# Fitting a minibinder to a charged strand edge on a DUF5615 protein

An exposed strand edge offers backbone hydrogen bonds, but a partner has to accommodate the surrounding side chains to use them. On this DUF5615 domain-containing protein from Pseudomonadota, that meant facing acidic, hydrophobic and basic groups within one short stretch.

Target sequence: MSHRVLLDQGIPYSTARHLKDAGWDVVHTVDLEMNRATDREIIEYAKKEKRICVTLDSDFHTILAVNGMDSPSAVRIRQEGLRGADMANLLKQVWVQIESQLSAGSLITVTDEAIRIRKLPV

Starting minibinder, 93 residues: QDIEEALEEILRLFRRREADAFNPPNYVVIRIKRAKGIKLDNSEKNNRRIILELEYIGPDWEEAEEIAEEFIEELEKIAQENGVLLIIIETAA

Folding the sequences together gives this model.
Amino acid sequence: MSHRVLLDQGIPYSTARHLKDAGWDVVHTVDLEMNRATDREIIEYAKKEKRICVTLDSDFHTILAVNGMDSPSAVRIRQEGLRGADMANLLKQVWVQIESQLSAGSLITVTDEAIRIRKLPV
Amino acid sequence: QDIEEALEEILRLFRRREADAFNPPNYVVIRIKRAKGIKLDNSEKNNRRIILELEYIGPDWEEAEEIAEEFIEELEKIAQENGVLLIIIETAA
């Protein structure tokens, strides 16, 4: 199965191209004309389309936790200074290591030293 | 080697935290369910890893989350000092 992913506005657009070249089923909020959508609207779209969200901030985690949601999985990248290709490489490594947790509905936070995984609902 | 040293430091940290949790009436406990060191056969920066399965025990998850954040920061320092990547799986008991 190809990986089904939604990248929010904070993720470099070129990251989507690199991941598509690697065979991923990736959409960016710009491609969906959702660059003005609220985080809640993006999460609901991702849930409906069964896509895993990737973001740079904590708002997705907060919304999923506060509303007791069991999906979609959300990955928050806290590493700084990543360009589009570096972001794509990081995401490929994250998926290889924790794909089962990503498929099972989880909140993921990625820092330089750790990948934290909390199962949804929180 | 670095993985073994990191595991020993993590285990020492947990032993210290468990003692503190039992002395005052603090019902939040963080326990290791599993700890495993893995070395990948590649030359990438993150080829040395420790998988930690942590169990949070306590009646108040907001308080447990605050304690977990401080604890995770200590774990990240150990990981950085030993050149390992942590994969931390958190579960509620």

All structures and binding effects described here were computed, not measured. In the starting model, the binder's third strand paired through L86, I88 and E90 with the backbone of target E113, I115 and I117. Its second helix lay alongside, bringing glutamates to target R116 and R118. Each variant was made from, and compared with, the best design so far, called the working design.

## I87→S

Swapping in serine at third-strand position 87 was predicted to leave a far weaker binder. The isoleucine had only grazed target Q97, I98, I115 and I117, yet without it no reliable binding pose emerged. Its branched, nonpolar side chain may have supported the pairing strand in a way serine could not.

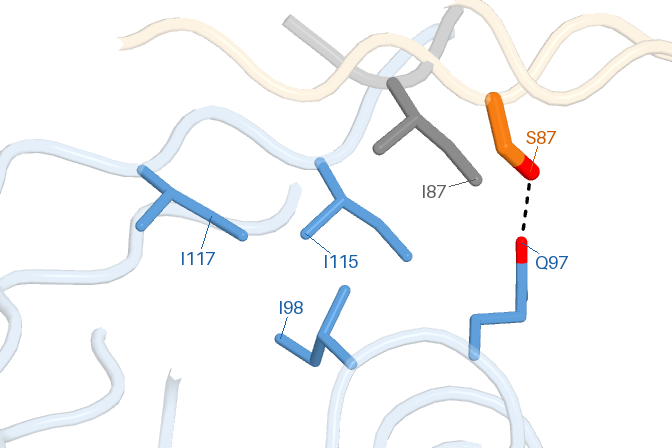
I87→S near target Q97, I98, I115 and I117, with the old side chain gray, the new one orange and target residues blue. Each close-up shows one of several predicted models, with close polar atoms joined by dashes; the description keeps to bonds found in a majority of the models.

## E90→Q

Under E90→Q, farther along that strand, the modelled interface became weaker. Glutamine kept the backbone hydrogen bond to target I117 and the contact with R118, but lost the salt bridge to R116. Binder E76 picked up that arginine, apparently without making good the loss. Since the two side chains are similar in shape, charge was the likely difference.

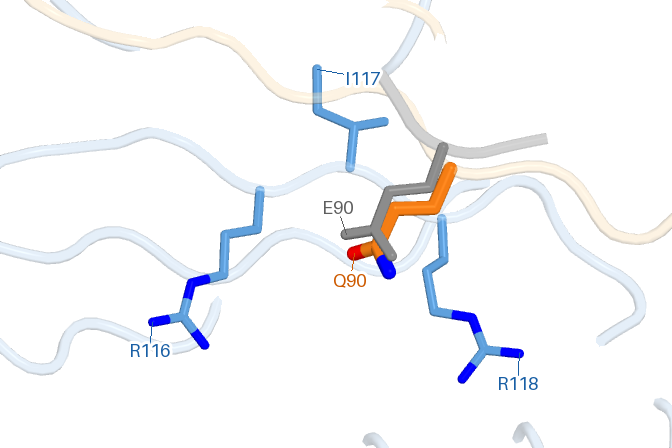
E90→Q beside target R116, I117 and R118.

## L85→F

L85→F rendered the binder more potent in predicted binding. Leucine, early in the third strand, had rested against target E113 and A114, while phenylalanine also reached D112 and I115. The broader ring probably covered more of the turn leading into the target's strand. This variant became the working design.

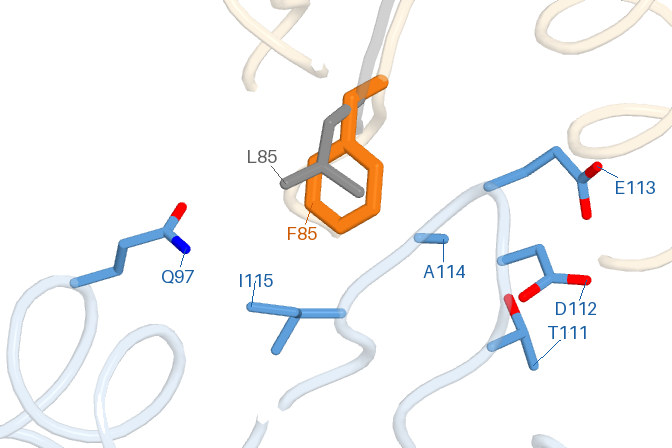
L85→F with target Q97 and the stretch from T111 to I115.

## E76→N

Putting asparagine at position 76 of the second helix gave a much weaker binder in the calculation. Glutamate had hydrogen-bonded to target T111 and lain against T111 and E113, despite sharing the latter's charge. The shorter amide merely brushed target E113 and A114, and binder E65 lost a salt bridge to target R116. Any relief from repulsion seemed insufficient to compensate.

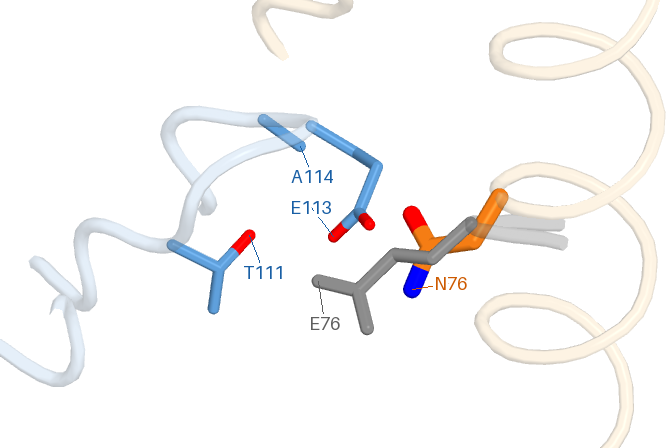
E76→N near target T111, E113 and A114.

## A92→Y

With A92→Y, at the far end of the third strand, the predicted interface grew stronger. Neither residue held a steady target contact, so direct interactions did not explain the gain. Binder E90 added a salt bridge to target R118, which suggested an indirect effect. Y92 joined F85 in the working design.

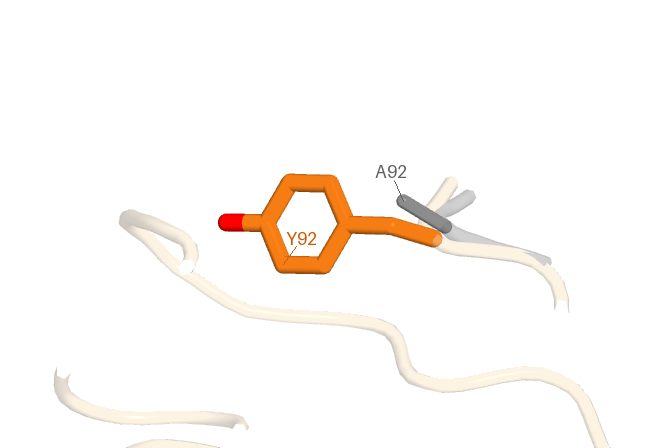
A92→Y, with no target residue near enough to be drawn.

## F85→E

F85→E made the binder far less potent in modelled binding. The ring had covered target D112 through I115, whereas the glutamate variant could not be placed with confidence. Trading nonpolar surface for a negative charge beside two target acids was a plausible cause.

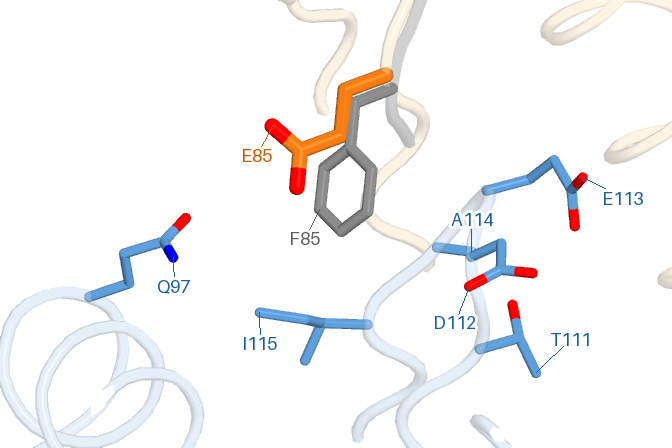
F85→E laid onto the earlier design's pose, with target Q97 and T111 through I115.

## N46→H

Exchanging loop residue N46 for histidine left predicted binding about as good as before. Both side chains only skimmed target D112, so histidine apparently found nothing new to hold. The working design kept asparagine.

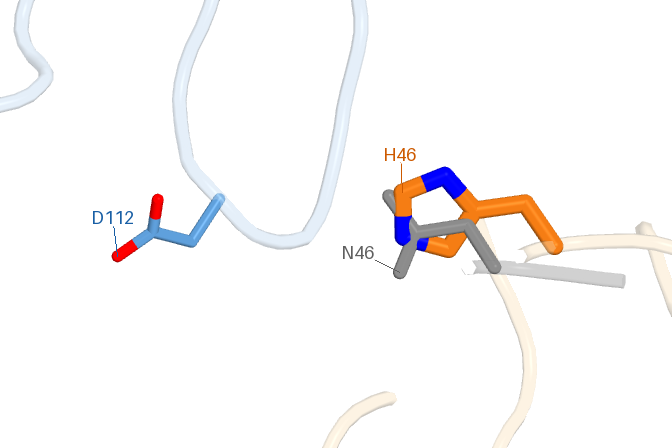
N46→H near target D112.

## Q80→L

Under Q80→L, in the second helix, the computed interface became neither clearly stronger nor weaker. Leucine leaned on target E113 as glutamine had, suggesting that this contact did not need an amide. The replacement was not retained.

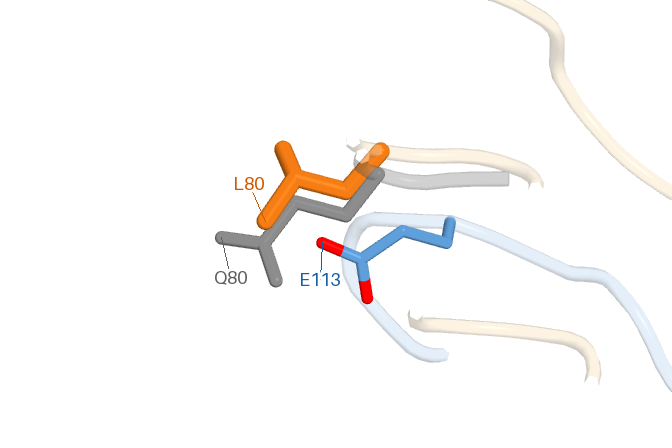
Q80→L beside target E113.

## N46→F and E76→S

Together, N46→F and E76→S left the binder about equally potent in predicted binding, and neither was kept. The loop phenylalanine settled against target Q93 and Q97. Serine still touched target E113 but lost the T111 hydrogen bond, while binder A79, Q80 and I87 also lost contacts. The ring may have offset a cost at position 76, or serine may simply have been tolerated.

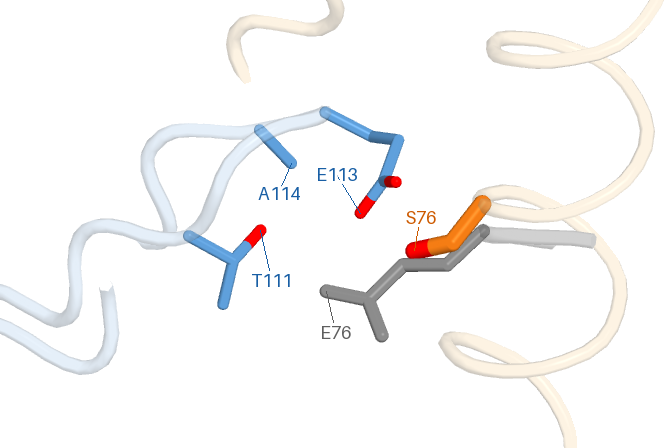
E76→S, from the paired replacement, near target T111, E113 and A114.

## E76→D

Swapping in aspartate at position 76 produced a far weaker binder by prediction. One methylene shorter, it kept a negative charge near target E113 but gave up glutamate's packing and its hydrogen bond to T111. The bridge from binder E90 to target R118 also disappeared. Charge alone was evidently not what this position supplied.

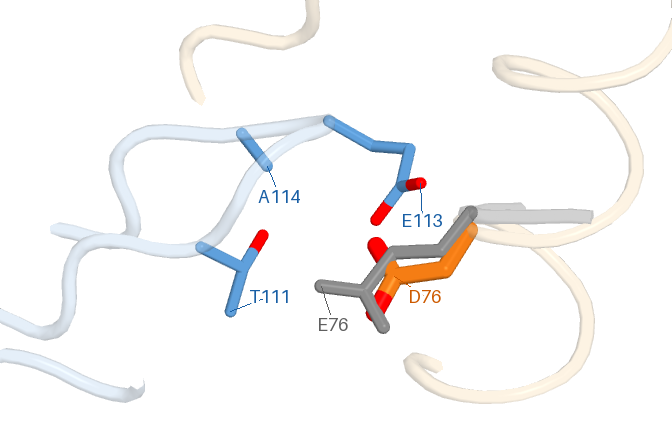
E76→D with target T111, E113 and A114.

## I72→W and E90→Q

With I72→W and E90→Q, the modelled interface weakened. Tryptophan, on the second helix, lay against target R116 as isoleucine had, while glutamine forfeited salt bridges to target R116 and R118. Binder E76 gained a bridge to R116 as E69 lost one. Because E90→Q had already been unfavorable alone, the tryptophan's own effect remained unclear.

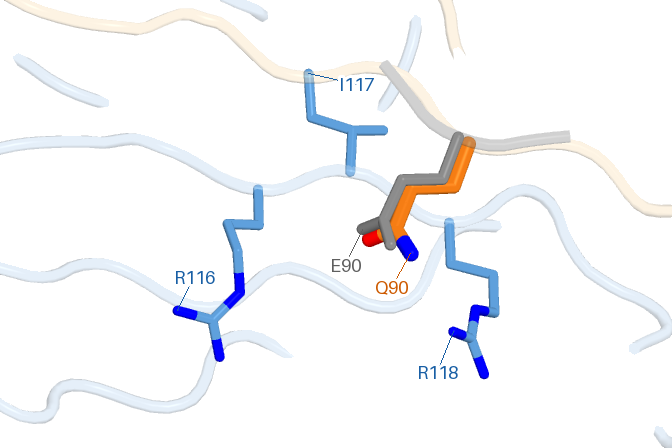
E90→Q, from the paired replacement, beside target R116, I117 and R118.

## I72→E

I72→E rendered the binder much less potent in computed binding. Glutamate still lay against target R116 but formed no salt bridge with it, and binder E69 lost its own. A new backbone bond from binder E90 to target K119 did not rescue the variant. Partly burying another carboxylate among the helix's acids was probably costly.

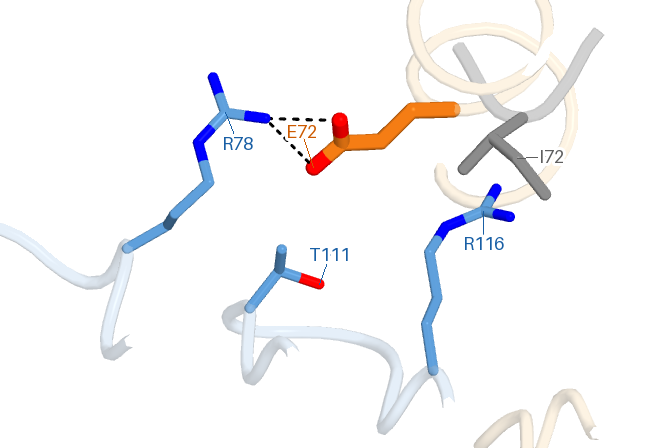
I72→E among target R78, T111 and R116.

## Y56→R

Introducing arginine at second-strand position 56 was predicted to give a weaker binder. Tyrosine had made glancing contact with target R116, whereas arginine brought positive charge close to both R116 and R118, presumably repelling them. Binder W61 also came away from target A65 and V122, and binder A79 from target E113.

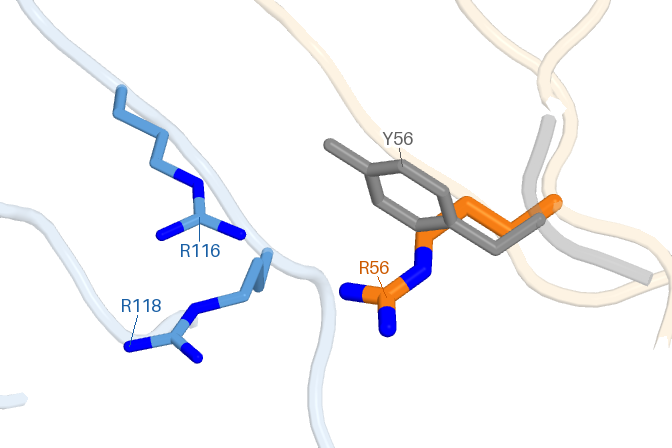
Y56→R near target R116 and R118.

## R49→K

Under R49→K, also in the second strand, the interface stayed at about the same predicted strength. Lysine preserved the hydrogen bond to target Q97, although binder I87 lost contact with target I115. Either long donor seemed adequate, and arginine stayed.

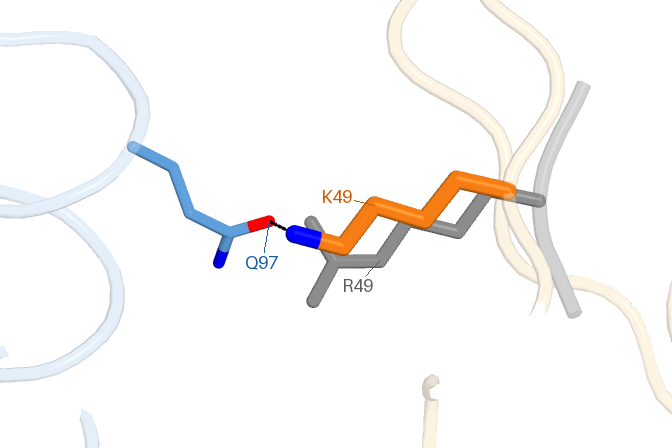
R49→K beside target Q97.

## Q80→Y and E90→I

Combining Q80→Y with E90→I sharply lowered the expected binding potency. Tyrosine maintained the contact with target E113. Isoleucine kept the backbone bond to target I117 but could not form salt bridges with R116 or R118. That loss fitted the earlier glutamine result, although a cost from tyrosine could not be excluded.

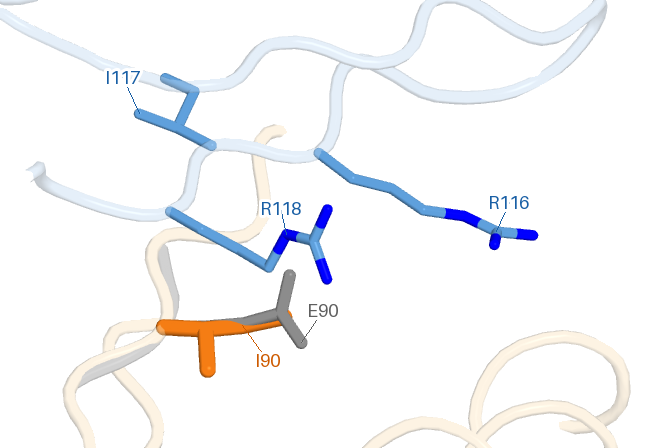
E90→I, from the paired replacement, with target R116, I117 and R118.

## I72→V and Q80→A

Swapping in valine at 72 and alanine at 80 yielded a stronger binder in the model. Both smaller residues kept their contacts, with target R116 and E113 respectively. Binder E62 now touched target V66, and binder E69 exchanged its salt bridge with target R116 for one with R76. Less bulk may have let the helix settle differently, but neither replacement could be credited alone. Both entered the working design.

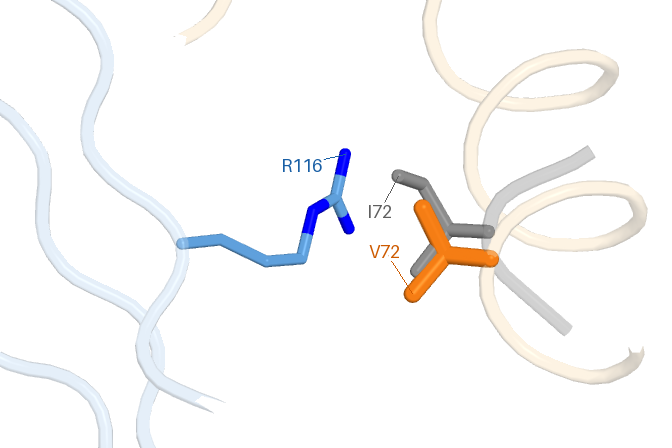
I72→V, from the paired replacement, against target R116.

## E76→I and E90→R

Under E76→I and E90→R, the predicted interface became far weaker. Isoleucine touched target A114 and R116 but lost the hydrogen bond to T111. Arginine kept the backbone pairing while replacing a salt bridge with like charge near target R116 and R118. Binder W61 and E62 also lost contacts with a target helix. Either replacement could have contributed.

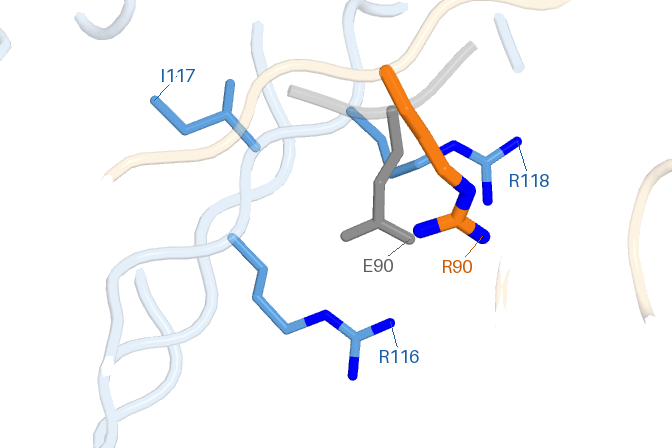
E90→R, from the paired replacement, near target R116, I117 and R118.

## E90→S

E90→S left the binder far less potent in modelled binding. Serine made backbone bonds to both target I117 and K119, but lost the salt bridge to R116 and the packing against R118. Binder E65 also lost its bridge to R116, though E69 regained one. Extra backbone pairing apparently could not stand in for the long acidic side chain.

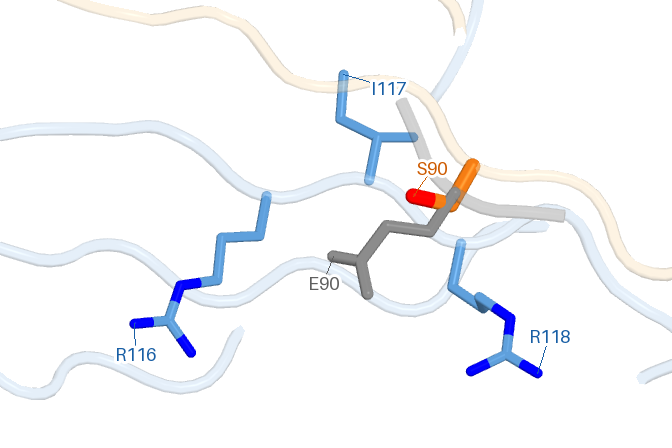
E90→S beside target R116, I117 and R118.

## V84→Y

Placing tyrosine at third-strand position 84 gave a weaker predicted binder. Like valine, it scarcely reached target E113, so its own contacts offered no explanation. Farther away, binder W61, E62 and E69 lost contacts with target T62, V66 and R76 respectively, perhaps because the bulkier ring shifted the binder's seating.

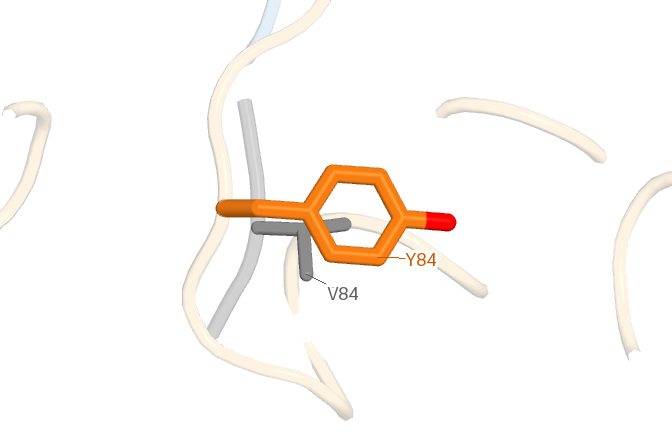
V84→Y, with no target residue close enough to appear.

## The resulting design and what the target wants

The best design carried I72→V, Q80→A, L85→F and A92→Y. It was predicted to bind far better than the starting design, through a confidently modelled interface.

Final sequence: QDIEEALEEILRLFRRREADAFNPPNYVVIRIKRAKGIKLDNSEKNNRRIILELEYIGPDWEEAEEIAEEFVEELEKIAAENGVFLIIIETYA

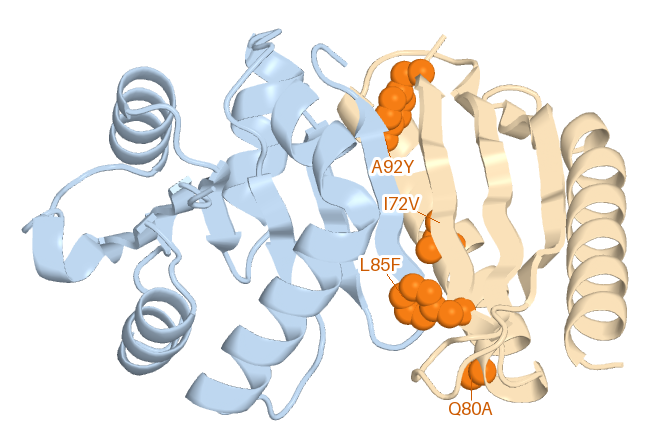
The final complex, with the target pale blue, the binder pale orange and side chains changed from the start as orange spheres.

The predictions favored a binder strand paired through L86, I88 and E90 with the target's edge, backed by an acidic helix. In the final model, binder E65 and E90 engaged target R116 and R118, while binder E69 bridged to target R76 and R78. Glutamate was the preferred residue at 90, since every variant lacking it fared worse. It was also the safest choice at 76, where it reached target T111, although serine was tolerated alongside F46.

Around these charges, the models favored nonpolar packing: phenylalanine at 85 over the target's turn, isoleucine at 87, and the compact pairing of V72 with A80. Tyrosine was preferred to alanine at 92, and in the final complex it lay against target R118 and V122. Binder W61, never itself varied, covered target T62, A65 and V122. Binder positions 46, 49 and 80 tolerated the single replacements tried.

The predictions argued against acids at binder positions 72 and 85, serine at 87, asparagine or aspartate at 76, tyrosine at 84, and positive charge facing the target's R116 and R118.